A helical minibinder against a Pseudobacteroides DnaJ domain protein

The starting design was a 94-residue minibinder that laid its first and third helices against a largely helical target, the heat shock protein DnaJ domain protein from Pseudobacteroides. All structures and binding outcomes here were computed, and none was measured in an experiment.

Target sequence: MGNEELNLMLEKLTKLRDQLVKLNEKTGALDRARGMREEILKVGWKGIMEKYHPDVNTQDPAANELFKMYKFVYEDMKKKMMDM

Starting binder: MREEDIEHAKKIVIKLQELVETLISDGLDKDNRKDVKKHLKEISNELEKAFKKHDDDEETKRILRKAEKVFDELDFEVFFLFFERERERERERE

Predicted structure:
Amino acid sequence: MGNEELNLMLEKLTKLRDQLVKLNEKTGALDRARGMREEILKVGWKGIMEKYHPDVNTQDPAANELFKMYKFVYEDMKKKMMDM
Amino acid sequence: MREEDIEHAKKIVIKLQELVETLISDGLDKDNRKDVKKHLKEISNELEKAFKKHDDDEETKRILRKAEKVFDELDFEVFFLFFERERERERERE
Repeated sequence: MGNEELNLMLEKLTKLRDQLVKLNEKTGALDRARGMREEILKVGWKGIMEKYHPDVNTQDPAANELFKMYKFVYEDMKKKMMDM
Repeated sequence: MREEDIEHAKKIVIKLQELVETLISDGLDKDNRKDVKKHLKEISNELEKAFKKHDDDEETKRILRKAEKVFDELDFEVFFLFFERERERERERE
């Protein structure tokens, strides 16, 4: 009785999250985050630093903002990989 | 699972459901930013407490990990929305 109800609640939560993801796909934020993850996997964190680190791109303020986003994505990826 | 463990997990799941429903209905805007951030912090604290309380109960921890996965994805999405808003404000100031 209690376990079945909890499982149904978890299924509802998953469906709600999927619905939110579909709504947010229109904003492009999730697509941008996915693209950043894919690039990090392809070139590695060192490759991202070579492209976007402020020390390499002192004349490009937009690169500094992109670097902050990549750093957040990278730290999130490491957090999920360390989940045992 | 014991009834106590089930009720603890239910409370966490309900809070997540309510937060996701709010985001579906209202989106993330100026009026609800602080409430959303506050609720995310509250859920994070409750998850941490639940994992510590049920450290020796693998069944309860398995269920809590499902809720945590949804929380992590939600927290990540909200961070990007807040970050995009901060970039927009800075550009307006020059």

On binder helix 1, V13, V20 and I24 followed a hydrophobic strip running from target M9 through L13 and L16 to L23. On helix 3, F76, F80 and F83 rested against a patch that included target A33, M69, F72 and V73. Salt bridges flanked these surfaces, among them binder E73 to target R17 and binder E84 to target R32. Each trial mutated the best binder so far, called the baseline.

Trial 1 combined L16->K + L23->F + L74->E + F83->Y, and the result was expected to be a weaker binder. It could not be placed reliably on the target. Binder L16 had touched target L13, and L74 had grazed target L20, so putting charges beside those leucines may have been costly, though no mutation was tested separately.

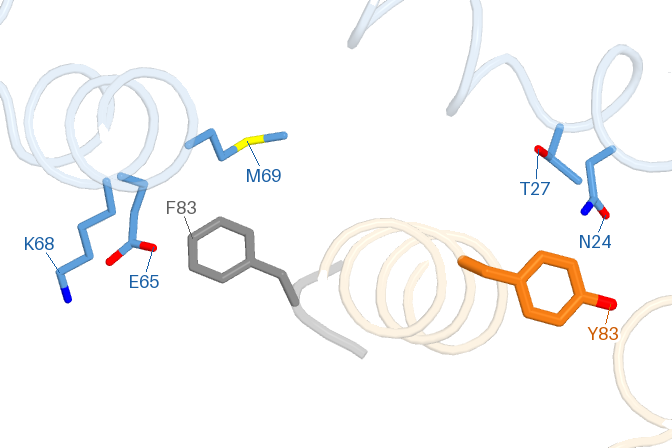
F83->Y, overlaid on the baseline pose near target E65, K68 and M69, with the old side chain gray, the new one orange and target residues blue. These views use one predicted model apiece and draw its polar contacts as dashes; the text counts only contacts that most of the models share.

Trial 2, I63->V + E73->Q + F79->G, was expected to give a stronger binder and became the baseline. V63 still touched target L6, Q73 replaced the salt bridge to target R17 with a hydrogen bond, and G79 nearly let go of target F72. Meanwhile, binder F83 picked up that ring and F80 reached target A29. The remaining aromatics may have settled better, but the gain belonged to the set as a whole.

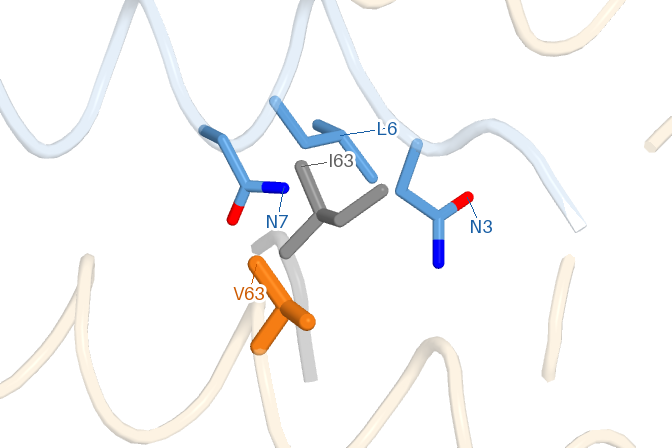
I63->V near target N3, L6 and N7, with the old binder superimposed on the new pose.

In trial 3, V13->W + Q73->D + G79->L + F80->Y left the expected binding about the same, and the baseline stayed. W13 lost the valine's contact with target M9, D73 restored a salt bridge to target R17, and L79 only brushed target F72. Y80 kept most of the phenylalanine's neighbors but lost target M69. Gains and losses may have cancelled.

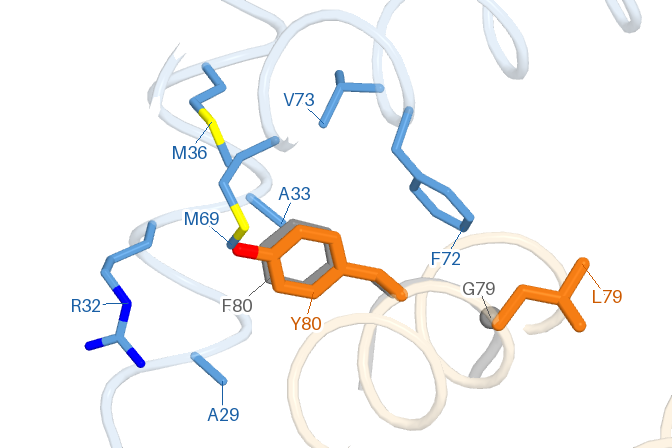
F80->Y and G79->L with target A29, A33, M69, F72 and V73.

Trial 4 introduced A9->P + L16->F + E77->K + E84->H, for what was expected to be a weaker binder. K77 and H84 found new neighbors but gave up the salt bridges to target R17 and R32, respectively. P9 met target M1 instead of L6, and F16 met target L16 instead of L13. The lost charge pairs were plausible causes, as was a proline within helix 1, where it could not donate a backbone hydrogen bond.

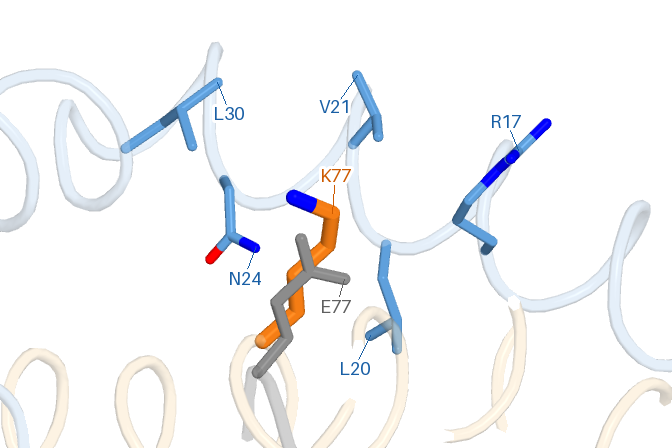
E77->K among target R17, L20, V21, N24 and L30.

Trial 5 was the single mutation V70->Y. This design was expected to be a much stronger binder, and it was carried forward. The valine had reached only target L13, whereas the tyrosine lay across L13, L16, R17 and L20. The pose shifted, and binder Q17 now hydrogen-bonded to the backbone of target K12. The ring probably filled space that valine could not, covering leucines and the aliphatic stem of the arginine.

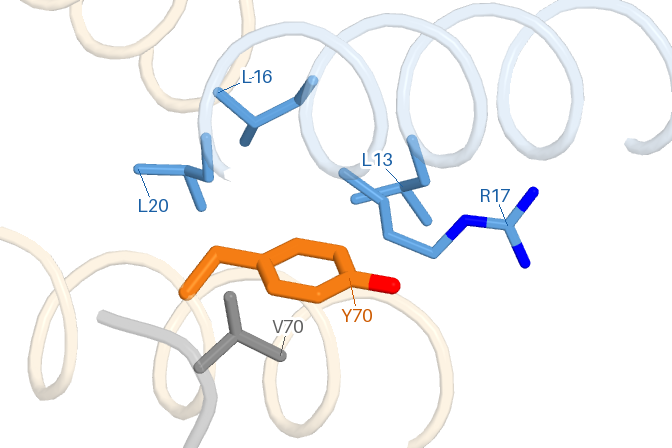
V70->Y against target L13, L16, R17 and L20, with the old binder superimposed on the new pose.

With I6->V + S25->Q + F80->L + F83->Y, trial 6 was expected to yield a much weaker binder. L80 left target M36, M69 and V73 for N24 and L30, while Y83 kept the phenylalanine's partners. V6 touched target G2 instead of E5, and Q25 made no lasting contact. The binder moved and lost the hydrogen bond to the target K12 backbone. Losing the ring at 80 was one suspect among these mutations.

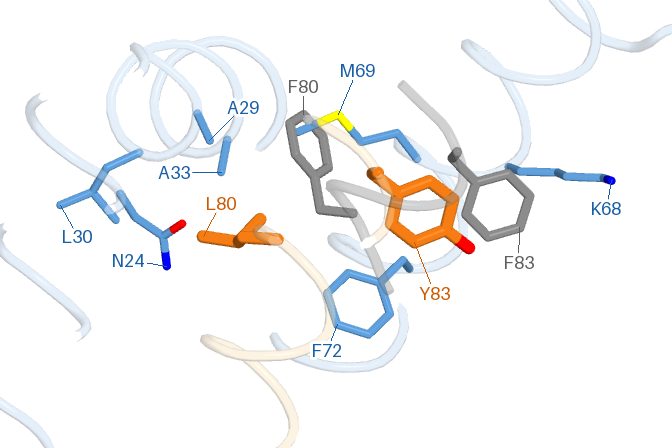
F80->L and F83->Y with target N24, L30, A33, K68, M69 and F72.

Trial 7 made E77->I alone, which was expected to bind about as well as the baseline and was not kept. Isoleucine gave up a hydrogen bond to target T27 but stayed against target L23 and L30. In this pose, the position apparently did not need its carboxylate.

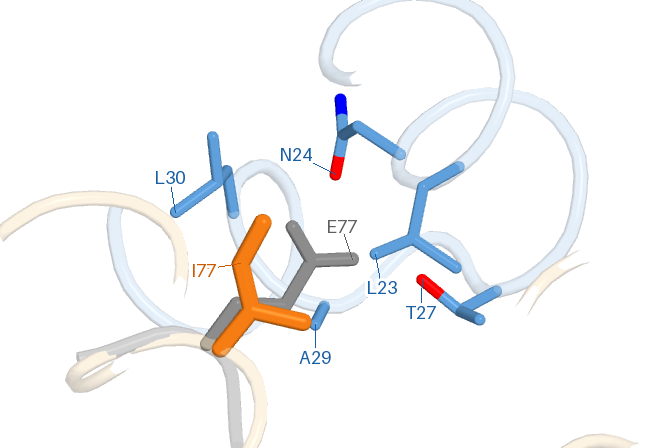
E77->I beside target L23, T27, A29 and L30.

Trial 8 brought V13->K + V63->A + F76->W + E90->K, and a much weaker binder was expected. No dependable pose emerged, leaving only the old contacts to interpret. Binder V13 had sat among target M9, K12 and L13, and F76 against target L30, A33, F72 and V73. A charge in the first site or a bulkier ring in the second could have disrupted the fit.

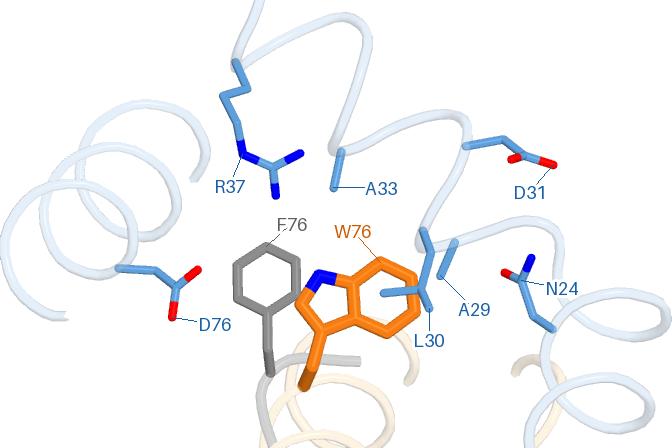
F76->W, overlaid on the baseline pose, near target L30, A33, R37 and D76.

The trial 9 variant, I24->D + D72->L + E77->F + L81->K, was expected to be a weaker binder. D24 gained a salt bridge to target K26 but lost packing against target Q19 and L23. L72 found no stable partner, and F77 lost the hydrogen bond to target T27. Where L81 had covered target T27 and A29, K81 brought a positive charge close to target R32. Repulsion and lost packing may have outweighed the new bridge.

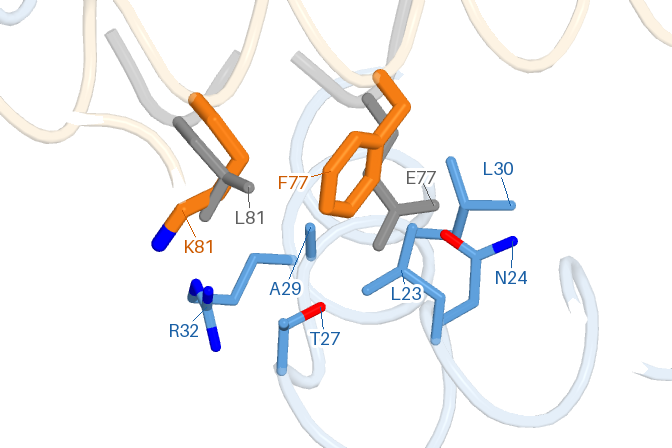
E77->F and L81->K near target L23, T27, A29 and R32.

Trial 10, V20->K, was expected to produce a much weaker binder. The valine had nestled against target Q19, L20 and L23. The lysine lost both leucines and lay along target L16 and Q19, while the pose shifted and binder V13 came off target L13. Most likely the hydrophobic strip could not accommodate a long, charged side chain without displacing helix 1.

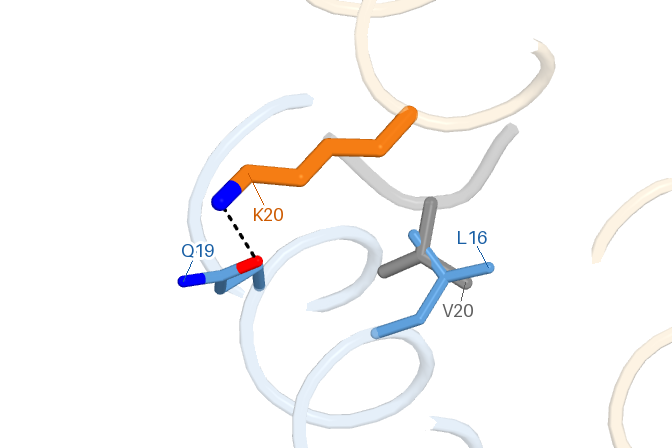
V20->K near target L16 and Q19, with the old binder superimposed on the new pose.

For trial 11, K10->R + E77->V + E84->Q, the expectation was a weaker binder. R10 and V77 kept the packing partners of the residues they replaced, although valine could not hydrogen-bond to target T27. Q84 lost both the salt bridge to target R32 and the contact with target M69, making the neutralized glutamate a likely, though unproven, cause.

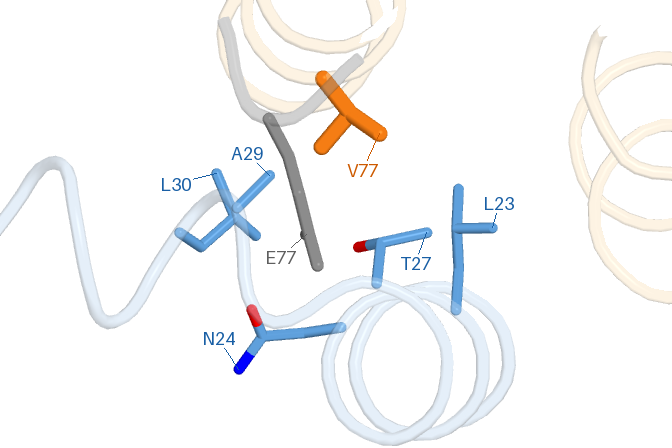
E77->V beside target L23, T27, A29 and L30.

Trial 12 joined M1->K + K10->I + E84->D in what was expected to be a much weaker binder. Position 1 had hardly engaged the target, I10 added target L8 to its neighbors, and D84 kept the bridge to target R32 while losing M69. Binder V13 and V20 also slipped off target M9 and L23, respectively. These modest changes did not readily explain so large a drop.

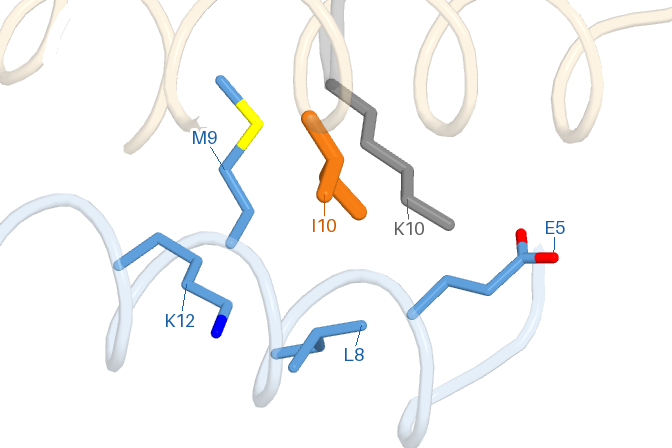
K10->I with target E5, L8, M9 and K12.

Trial 13 isolated F80->L, and the design was expected to be a weaker binder. As in trial 6, leucine lost target M36, M69 and V73, and the pose shifted. The phenylalanine seemed to span the gap between the target helices carrying A33 and M69, while leucine reached only one side. The larger drop in trial 6 suggested that its other mutations had added to the cost.

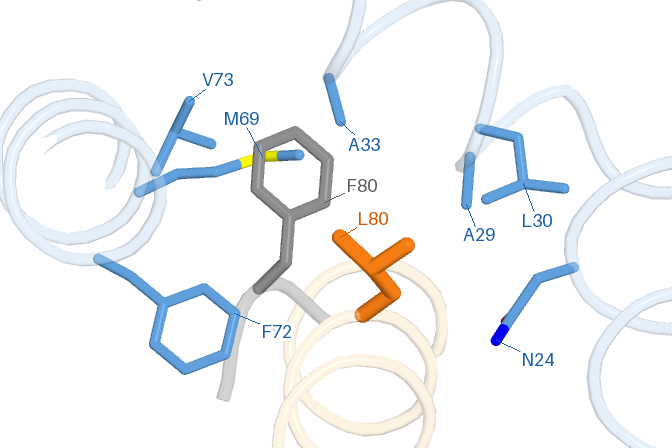
F80->L among target N24, A29, L30, A33, M69 and V73.

In trial 14, T60->L alone was expected to make a much weaker binder. Neither side chain held a consistent contact with the target, yet the pose shifted, separating binder L16 from target L16 and breaking the bond from binder Q17 to the target K12 backbone. The effect was presumably indirect, as contacts at position 60 offered no explanation.

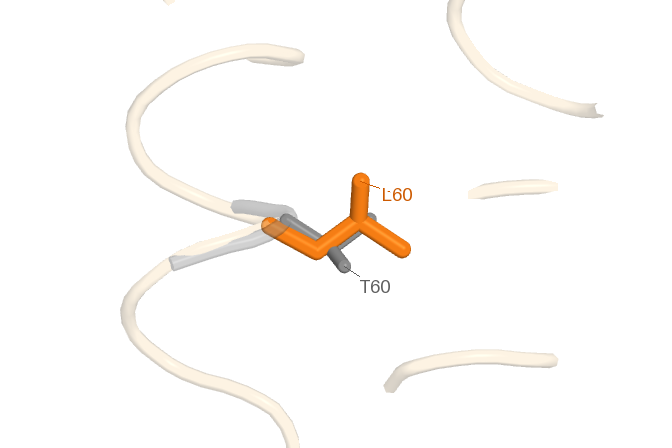
T60->L, with the old binder superimposed on the new pose and no target residue near enough to draw.

Trial 15 reversed a charge with E84->K, and a much weaker binder was expected. The lysine lost hold of target R32 and M69, and binder R87, a helical turn away, came off target E65, L66 and M69. An acid evidently suited the site beside target R32, where a lysine would be repelled.

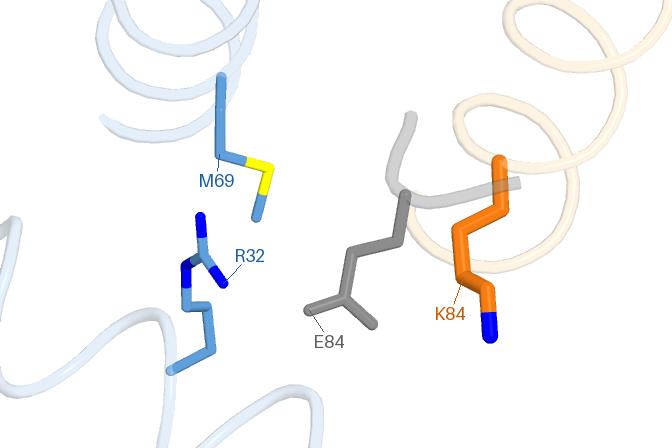
E84->K with target R32 and M69.

Trial 16 combined L16->M + T60->L + E77->I + R87->V. It was expected to be a stronger binder, and all the mutations were kept. M16 stayed on target L16, L60 grazed target L6, and I77 lay against target L23 and L30. V87 retained target E65 and L66 and exchanged M69 for A62, while binder Q17 gained a hydrogen bond to target Q19. Alone, E77->I had been neutral and T60->L very damaging, so the gain presumably involved M16, V87 or an interplay within the set.

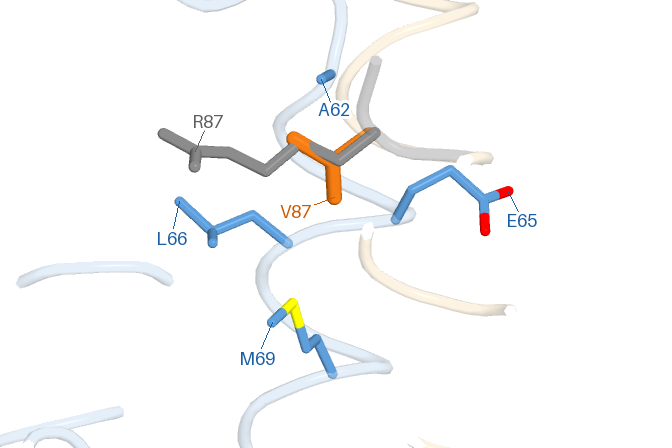
R87->V against target A62, E65, L66 and M69.

That design was the best overall and was expected to be a much stronger binder than the start. It carried L16->M + T60->L + I63->V + V70->Y + E73->Q + E77->I + F79->G + R87->V.

Final binder: MREEDIEHAKKIVIKMQELVETLISDGLDKDNRKDVKKHLKEISNELEKAFKKHDDDEELKRVLRKAEKYFDQLDFIVGFLFFEREVERERERE

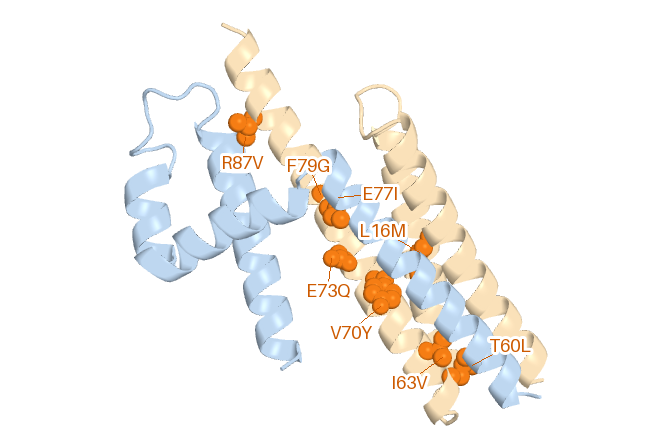
The final complex, with the target pale blue, the binder pale orange and side chains that differ from the start as orange spheres.

The predictions favored a binder that covered both hydrophobic surfaces of this target. Along the strip of target L13, L16, L20 and L23, they favored a large aromatic at binder position 70, where tyrosine gave the clearest gain, and a compact nonpolar residue at 20. Nonpolar side chains at 13, 16 and 24 and hydrogen bonds from binder Q17 completed that face. On the patch around target A33, M69, F72 and V73, they favored an aromatic ring at binder position 80, flanked by F76 and F83, with glutamate at 84 pairing with target R32. Position 77 accepted either glutamate or isoleucine.

The predictions argued against charges facing the leucine strip, shrinking binder F80 to leucine, and positive residues near target R32. They also called for care at positions with little direct contact, since the leucine at 60 that sharply weakened predicted binding alone was tolerated alongside other mutations.